The target is a DUF6998 domain-containing protein from Acetobacteraceae: MALSQIQVIRSLGDALGWLEKEIQWGVNPAELRHLTGRIGELYVAMKTRGQMAPEVNQKGYDVVSAEGEQISVKTITSTQHVRFNRNTFDVVHRVVVLRLNFDDDDISIEEVADMSSSDFRLLCREGEGVYTYSPRQQKVSVPIHDQGVVREASYGAYKVIEYESGTIQVEKDGIPERITKPALRELATSLSVSLFNNTGNKRNTRQLGSEVISAIKALEKP

The starting design is a 63-residue minibinder: NESEIDKESSEELLDILTSVLERILPHSTNPELREKLQKLVQSYAENGGKFDEEAFYEIFDSI

Co-folded model of the target and the binder:
């Protein structure tokens, strides 16, 4: 049964919300490979206006794009090598390799590779029955001292700063907090900004920071 | 076509769309993106729950 695009997007949002809760409870993402793999597949289905592969345990590919491309999707968190079955690779038209990054309890999706299977194969080592791809290192975030400030707002002893990357920093009495989220939640409570979104999940640091800055600025504009 | 959308369902959809795009596109937390998504969700609610896929992908592709 095919999903509509809104159903794919909703499923992706739900899976990301579940992963956030698991991370907030201290679960190691490497123990959640089924969930992270499903997130990657849903992301590619959304991106390509496509569908999940029609059969459970479909060999070789995971997603079919709107254009009919059979796409192999691999989602990594800390893995140094990604392997593909050579025997089923002939049915693959496109390969997408994704990395889930976990910065400051936030989850982000990085596209490590997205190319035709013929181009992708050129990047692989061949082994017995296996193509092995070694993804590039995780992109190093630009240090905040090298970033511009997009928005900032002050409330009481607090100053909340949003940088170009979306990173949120909180200062209290002019001193940066080492851990942003507790201070941000305290400030949000003082401003009657909900800690939860409308799906019942806790807002992540970026969402909460954005809402807090907006709330402070609303107080400054009579 | 799914069931008709009420205000609570529309706000939930906005949160889902915002959450998805913010995680994929770190630069997408700006107010302009959120305003575009609000308009999309408003249109969805006003059109009896018909999701405007093209409008969504125009936003997605513009980032």
């Amino acid at each position: 049964m095919a999903l509509s695009q809104i159903q794919v997007i909703r499923s992706l949002g739900d899976a990301l919300g579940w992963l956030e809760k698991e991370i907030q409870w201290g679960v190691n993402p490497a123990e959640l490979r089924h969930l992270t793999g499903r997130i990657g597949e849903l992301y590619v289905a959304m991106k390509t206006r496509g569908q999940m592969a029609p059969e459970v345990n479909q060999k070789g590919y995971d997603v079919v794009s709107a254009e009919g491309e059979q796409i192999s999707v691999k989602t990594i968190t800390s893995t140094q090598h990604v392997r593909f079955n050579r025997n089923t690779f002939d049915v693959v038209h496109r390969v997408v390799v994704l990395r889930l990054n976990f910065d400051d309890d936030d989850i982000s999706i990085e596209e490590v590779a997205d190319m035709s299977s013929s181009d992708f194969r050129l990047l692989c080592r061949e082994g017995e029955g296996v193509y092995t791809y070694s993804p590039r290192q995780q992109k190093v975030s630009v240090p905040i001292h090298d970033q511009g400030v997009v928005r900032e707002a002050s409330y009481g002893a607090y100053k909340v700063i949003e940088y170009e990357s979306g990173t949120i920093q909180v200062e209290k009495d002019g001193i940066p907090e080492r851990i942003t989220k507790p201070a941000l939640r305290e400030l949000a409570t003082s401003l009657s900004v909900s800690l939860f979104n409308n799906t019942g999940n806790k807002r992540n640091t970026r969402q909460l920071g954005s809402e807090v800055i907006s709330a402070i600025k609303a107080l400054e504009k009579p | 076509n799914e069931s008709e959308i009420d205000k609570e369902s529309s706000e939930e959809l906005l949160d889902i769309l915002t959450s998805v795009l913010e995680r994929i596109l770190p630069h997408s937390t700006n107010p302009e993106l959120r305003e575009k998504l609000q308009k999309l969700v408003q249109s969805y609610a006003e059109n009896g729950g018909k999701f405007d896929e093209e409008a969504f992908y125009e936003i997605f592709d513009s980032i």

The site includes a largely hydrophobic helical patch (target Ile6, Ile9, Leu12, Tyr43 and Met46), flanked by target Gln5, Arg10 and Arg49. Binder helices 2 and 4 cover it, and helix 2 also reaches a target strand at Ile109 and a target loop at Asn198. Below, target residues are labelled as such, and all others are the binder's. Every structure and outcome is computed rather than measured, so real binding may differ.

## Variant 1: position 60

With Phe60Gln, predicted binding is about the same as for the starting design. Phe60, on helix 4, packs against target Met46 and Lys47. In a shifted pose, glutamine instead hydrogen-bonds to target Gln5 and the target Met46 backbone, and leans on target Arg49. These polar contacts may offset the lost ring. The starting design remains the working design.

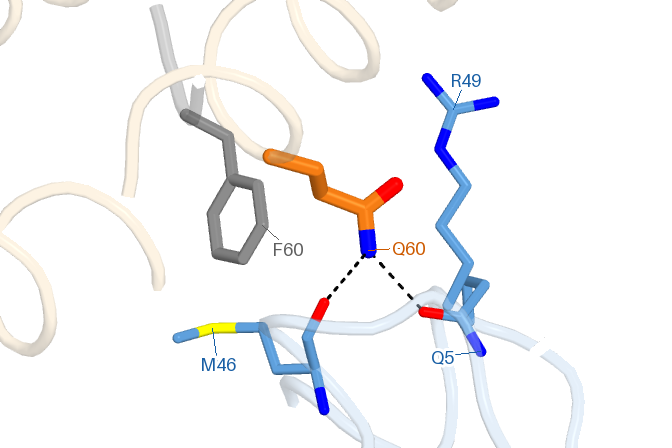
Phe60Gln near target Gln5, Met46 and Arg49, with the old side chain gray, the new one orange and target residues blue. Throughout, dashed lines are the polar contacts of just the one model drawn; some don't hold up in repeat predictions, and the text doesn't count them.

## Variant 2: positions 24, 26 and 57

Following Ile24Val + Pro26Leu + Tyr57Ser, the target is expected to be bound less well than by the working design. In a different pose, Val24 meets target Leu12 and Met46 instead of target Tyr43, and loop residue 26 gains a backbone hydrogen bond to target Arg206. Serine keeps none of Tyr57's contacts with target Gln5, Met46 and Arg49, a plausible but unisolated cause. The changes are dropped.

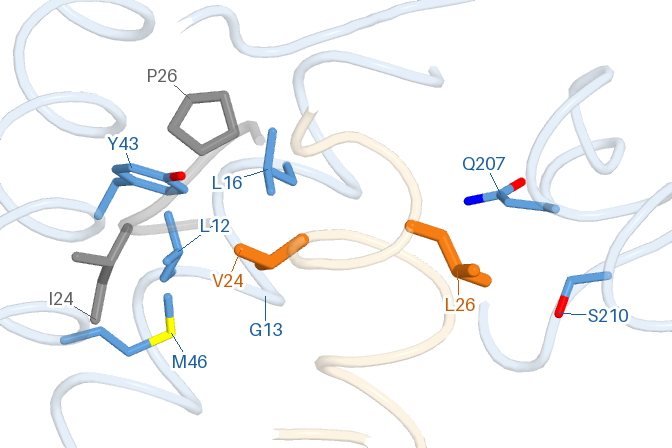
Ile24Val + Pro26Leu with target Leu12, Tyr43, Met46 and Gln207.

## Variant 3: position 53

Judged against the working design, the Glu53Leu variant's predicted hold on the target is looser. Both side chains rest on target Gln5, so the extra hydrophobicity finds no new partner. The salt bridge to target Arg49 passes from Glu54 to Asp61, and Glu12 leaves target Thr199, but neither clearly explains the decline. Glu53 stays.

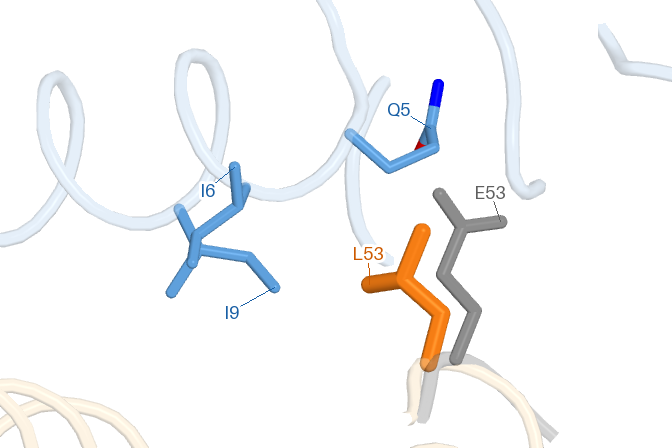
Glu53Leu beside target Gln5, Ile6 and Ile9.

## Variant 4: positions 17, 26 and 57

Relative to the working design, Leu17Tyr + Pro26Gln + Tyr57Phe seems to strongly disfavor complex formation. No reliable pose emerges, so the new contacts cannot be read. Phenylalanine lacks Tyr57's hydrogen-bonding hydroxyl, and a tyrosine may crowd the spot where Leu17 grazes target Ile9. The cause stays unresolved, and nothing is kept.

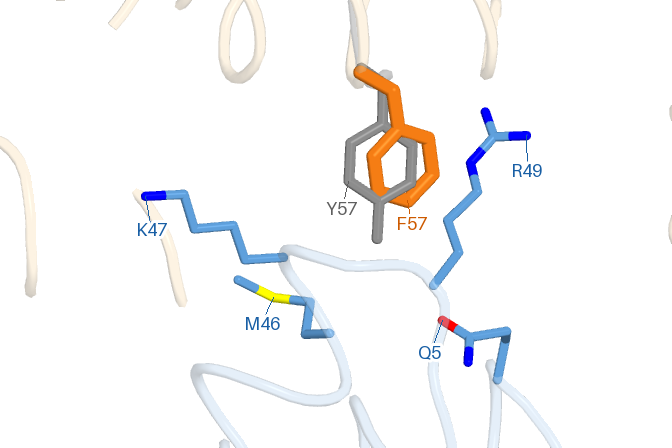
Tyr57Phe with target Gln5, Met46, Lys47 and Arg49.

## Variant 5: position 8

In silico, Glu8Met should raise affinity for the target. Glu8, in the loop before helix 2, has no lasting partner, whereas methionine packs against target Ile6 and Arg10. Its flexible, nonpolar chain probably suits both the isoleucine and the arginine's hydrocarbon stem. Ile16 also gains contact with target Ile9. This variant becomes the working design.

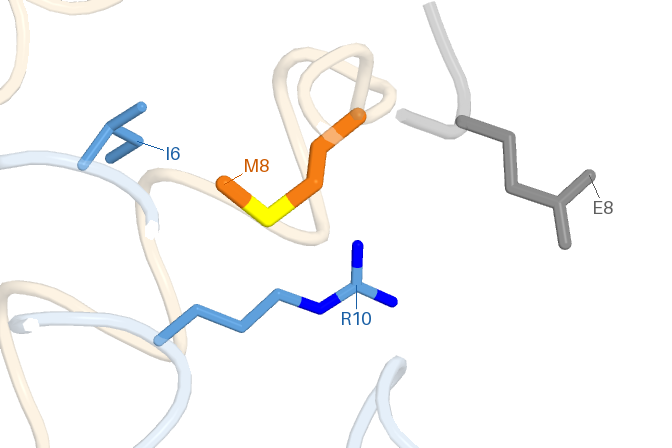
Glu8Met beside target Ile6 and Arg10.

## Variant 6: positions 51, 53 and 60

Phe51Glu + Glu53Tyr + Phe60Glu makes predicted binding much weaker, and the complex cannot be modelled with confidence. Loop residue Phe51 had covered target Ile6 and Ile9, Glu53 had touched target Gln5, and Phe60 had rested on target Met46 and Lys47. Placing two charges against largely nonpolar surface is a likely cost, though Tyr53 may contribute. The set is discarded.

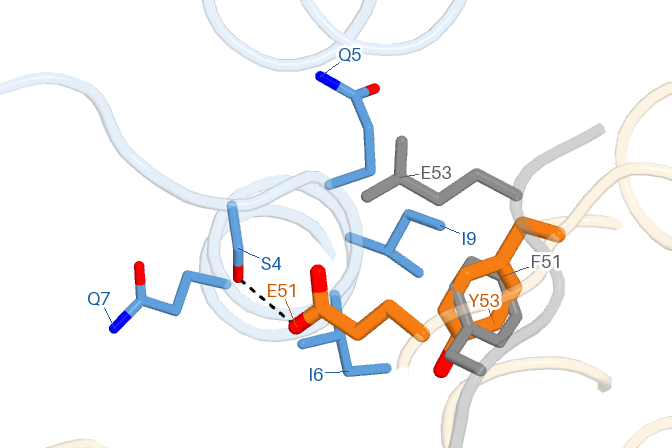
Phe51Glu + Glu53Tyr near target Gln5, Ile6 and Ile9.

## Variant 7: positions 34, 54 and 56

With Arg34Lys + Glu54Asn + Phe56Leu, modelled binding deteriorates sharply. Lys34, on helix 3, adds a salt bridge to target Glu162 but remains near the like charge of target Arg151. Asn54 reduces the salt bridge with target Arg49 to a hydrogen bond. Leu56 only brushes target Ile9, where phenylalanine packed on both target Ile9 and Met46, and Tyr57 loses target Met46 too. The helix 4 losses probably outweigh the gain, and none of the changes is retained.

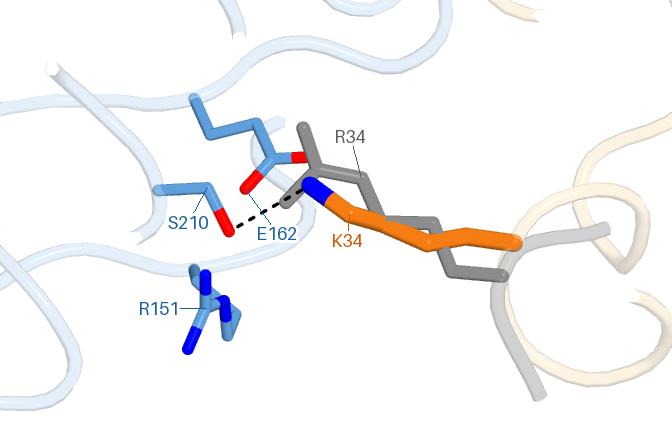
Arg34Lys among target Arg151, Glu162 and Ser210.

## Variant 8: position 57

Following Tyr57Glu, the target is expected to be bound far less well. Glutamate touches target Arg49 without forming a salt bridge, and gives up tyrosine's hold on target Gln5 and Met46. The pose shifts, and Phe51 comes off target Ile6 and Ile9. Together with the serine and phenylalanine variants, this suggests that the position wants a ring that both packs and hydrogen-bonds. Tyr57 stays.

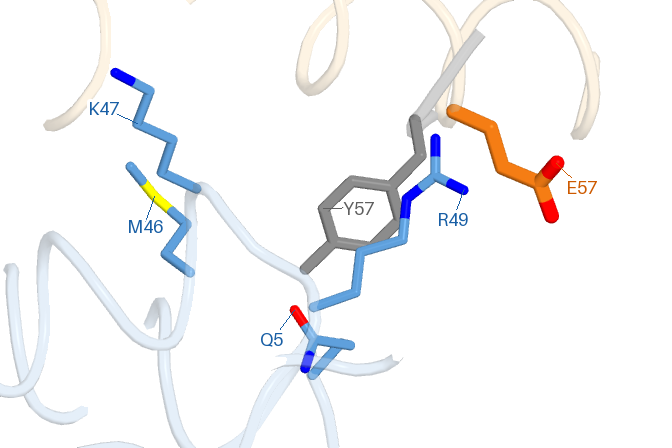
Tyr57Glu with target Gln5, Met46, Lys47 and Arg49.

## Variant 9: positions 16, 23 and 38

The Ile16Leu + Arg23Lys + Gln38Glu variant's predicted hold is firmer than the working design's. On helix 2, Leu16 keeps target Ile9 and Arg10 but releases target Thr199. Lys23 preserves the salt bridge to target Glu20 and the backbone hydrogen bond to target Ile109, while adding packing against both. Residue 38 has no steady contact either way. Lysine may fit more snugly, but the credit cannot be divided, and all three changes carry forward.

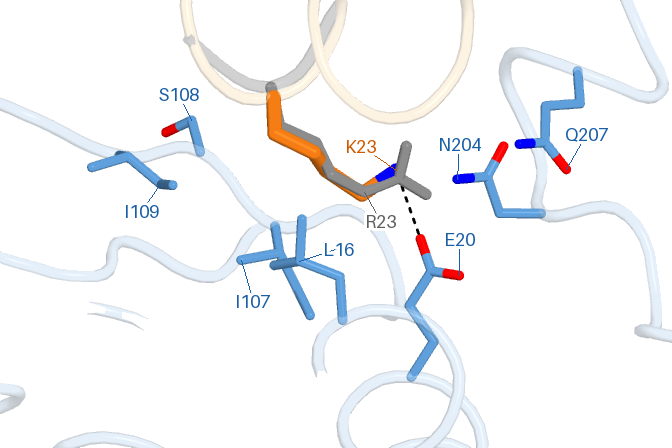
Arg23Lys with target Leu16, Glu20, Ile107 and Ile109.

## Variant 10: positions 9, 22 and 54

Relative to the working design, Ser9Thr + Glu22Leu + Glu54Asp seems to disfavor complex formation. Residue 9 stays out of contact, residue 22 only skims target Arg206 and Gln207 in either form, and Asp54 keeps the salt bridge to target Arg49. Asp15 comes near target Glu211, a possible repulsion, but the contacts offer no clear explanation. The working design stands.

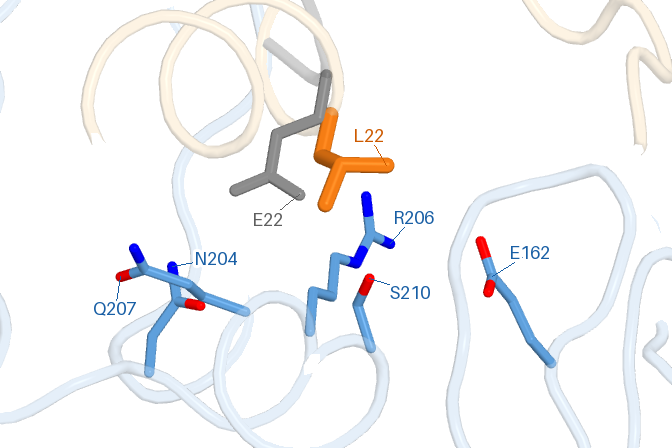
Glu22Leu near target Asn204, Arg206 and Gln207.

## Variant 11: positions 5, 25 and 27

In silico, Ile5Ala + Leu25Phe + His27Gly should raise affinity. Neither Ala5 nor Phe25 contacts the target steadily, and glycine gives up histidine's packing and hydrogen bond at target Glu164. The gains lie elsewhere: Ser19 hydrogen-bonds to target Gln207, and Glu22 forms a salt bridge with target Arg206, although Val20 and Phe56 lose target Met46. The altered loop may let helix 2 settle differently, but no change is isolated. This becomes the working design.

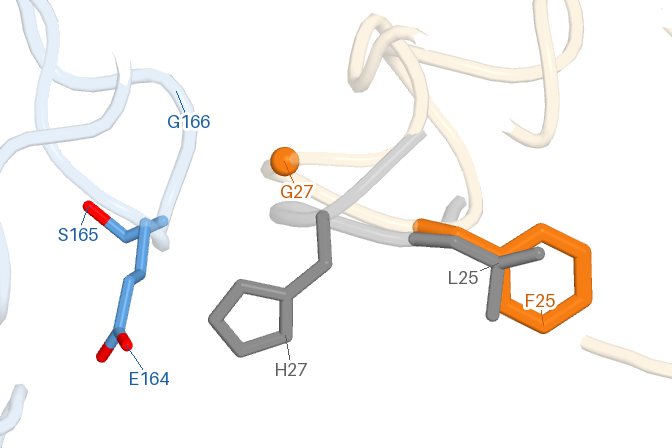
His27Gly + Leu25Phe near target Glu164, Ser165 and Gly166.

## Variant 12: position 22

Glu22Leu alone makes predicted binding weaker. Glu22 now hydrogen-bonds to target Asn204 and pairs with target Arg206, whereas leucine manages only a backbone hydrogen bond to that arginine. Ser19 also loses target Gln207. These polar contacts appear to be worth more than relief from the nearby negative charge of target Glu20, so Glu22 stays.

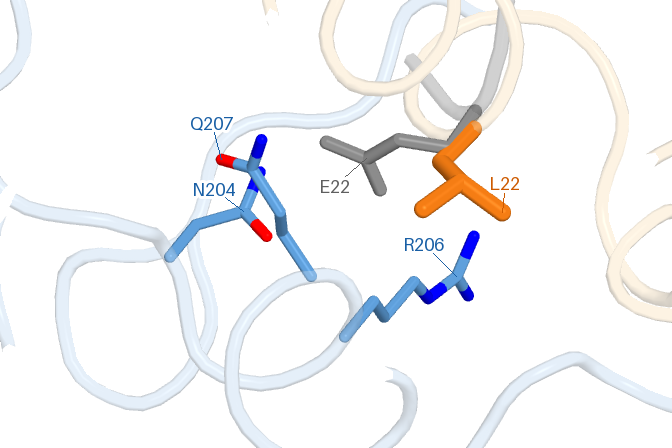
Glu22Leu beside target Asn204, Arg206 and Gln207.

## Variant 13: positions 30, 35 and 54

With Asn30Glu + Glu35Ala + Glu54Asp, modelled binding deteriorates. Residues 30 and 35 have no steady target contact before or after. Asp54 still pairs with target Arg49, while Glu53 replaces Asp61 as another partner for it. The shorter acid may rearrange this charged cluster unfavorably, or the other changes may affect the binder's own fold. None is adopted.

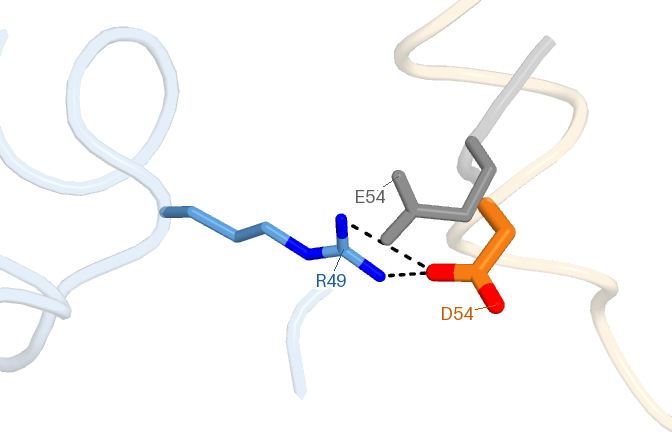
Glu54Asp beside target Arg49.

## Variant 14: position 50

Following Lys50Arg, the target is expected to be bound about as well as by the working design. Neither side chain at this loop position engages the target, and the charge is conserved, which probably explains the indifference. Lys50 is retained.

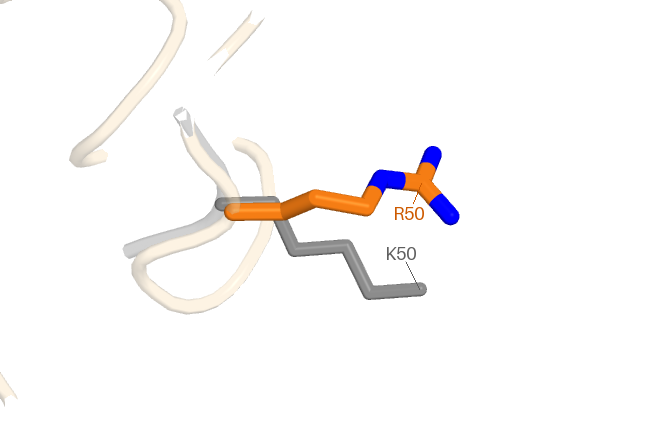
Lys50Arg, with no target residue close enough to be drawn.

## Variant 15: position 56

Judged against the working design, the Phe56Val variant's predicted hold is far looser. Valine loses the ring's contact with target Ile9 and meets target Arg49 in a shifted pose. The disruption spreads, with Met8 leaving target Arg10 and Asp15 losing its bond to the target Asn198 backbone. As the leucine variant hinted, a smaller aliphatic side chain seems unable to seat helix 4 as phenylalanine does. Phe56 stays.

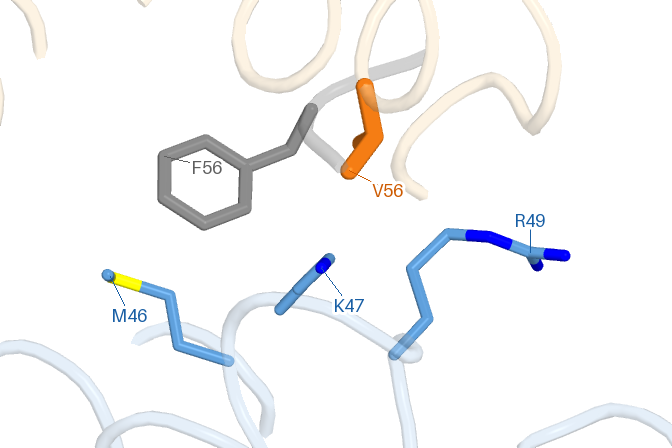
Phe56Val with target Met46, Lys47 and Arg49.

## Variant 16: positions 16, 23 and 51

Relative to the working design, Leu16Thr + Lys23Asn + Phe51Asn seems to strongly disfavor complex formation. Thr16 only grazes target Ile9 and Arg10, and Asn51 leaves target Ile6 and Ile9. Asn23 keeps the backbone bond to target Ile109 and adds a bond to the target Ile107 backbone, but forfeits the salt bridge to target Glu20. Lost packing and lost charge pairing may both matter. The set is discarded.

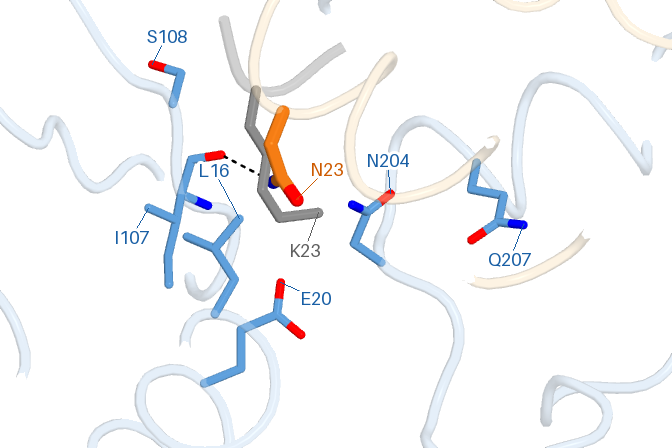
Lys23Asn with target Leu16, Glu20 and Ile107.

## Variant 17: positions 11, 27 and 51

In silico, Glu11Leu + Gly27Leu + Phe51Val should greatly lower affinity. The pose shifts, and none of the new side chains holds a target contact. Glu11 had packed on target Asn198, Gly27 had skimmed target Glu164 to Gly166, and Phe51 had covered target Ile6 and Ile9. Valine may be too short for that patch, and leucine may restrict the loop at 27. Nothing carries forward.

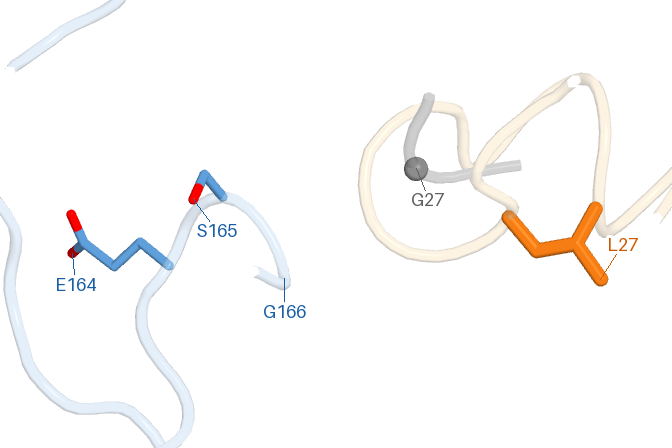
Gly27Leu near target Glu164, Ser165 and Gly166.

## Variant 18: positions 4, 24 and 54

Glu4Asp + Ile24Thr + Glu54Asp makes predicted binding weaker. Residue 4 remains out of contact. The smaller, more polar Thr24 keeps target Tyr43 but loses target Met46, and Lys23 slips off target Ile107. Asp54 holds its salt bridge, while Glu53 again displaces Asp61 at target Arg49. Either thinner packing or the shorter acid could be responsible, and the changes are dropped.

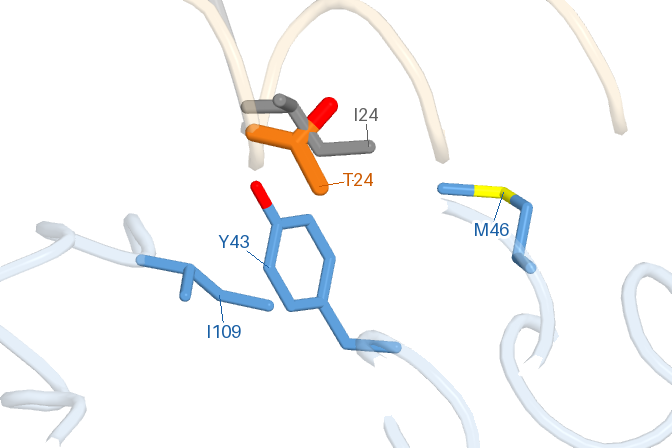
Ile24Thr with target Tyr43, Met46 and Ile109.

## What this target wants

The best design overall is variant 11, which carries Ile5Ala + Glu8Met + Ile16Leu + Arg23Lys + Leu25Phe + His27Gly + Gln38Glu. It is predicted to bind far better than the starting design, with a confidently modelled interface.

Final sequence: NESEADKMSSEELLDLLTSVLEKIFPGSTNPELREKLEKLVQSYAENGGKFDEEAFYEIFDSI

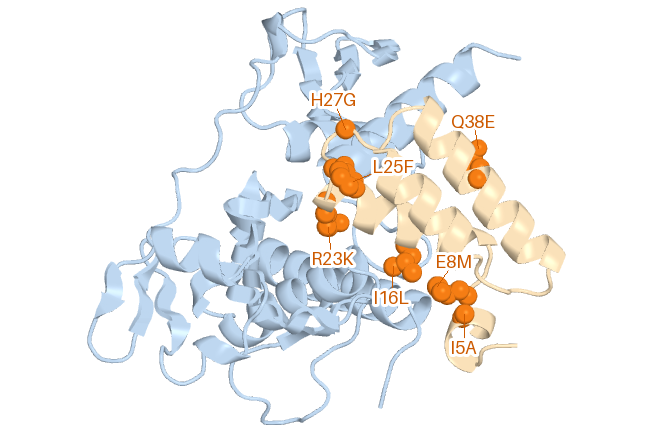
The final complex, with the target pale blue, the binder pale orange and side chains that differ from the start as orange spheres.

The predictions favor large nonpolar side chains over the target's helical patch. Single changes support Met8 on target Ile6 and Arg10, Phe56 on target Ile9, and Tyr57 spanning target Gln5, Met46 and Arg49. Combined changes point to Phe51 and Leu16 around target Ile9, and Ile24 on target Tyr43 and Met46.

Around that patch, they favor matched polar partners: Lys23 for target Glu20, Glu22 for target Asn204 and Arg206, and Glu54 for target Arg49. Asp15 and Ser19 add hydrogen bonds to target Asn198 and Gln207, though neither was varied. Gly27 belongs to a favorable combination, while position 60 tolerates glutamine and position 50 arginine.

The predictions argue against shrinking the aromatics at 51, 56 and 57, putting acids on the hydrophobic patch, and replacing Glu22 or Glu53 with leucine. Aspartate at 54 also deserves caution: it is never tested alone, but every variant carrying it is predicted to bind less well, even with its salt bridge intact.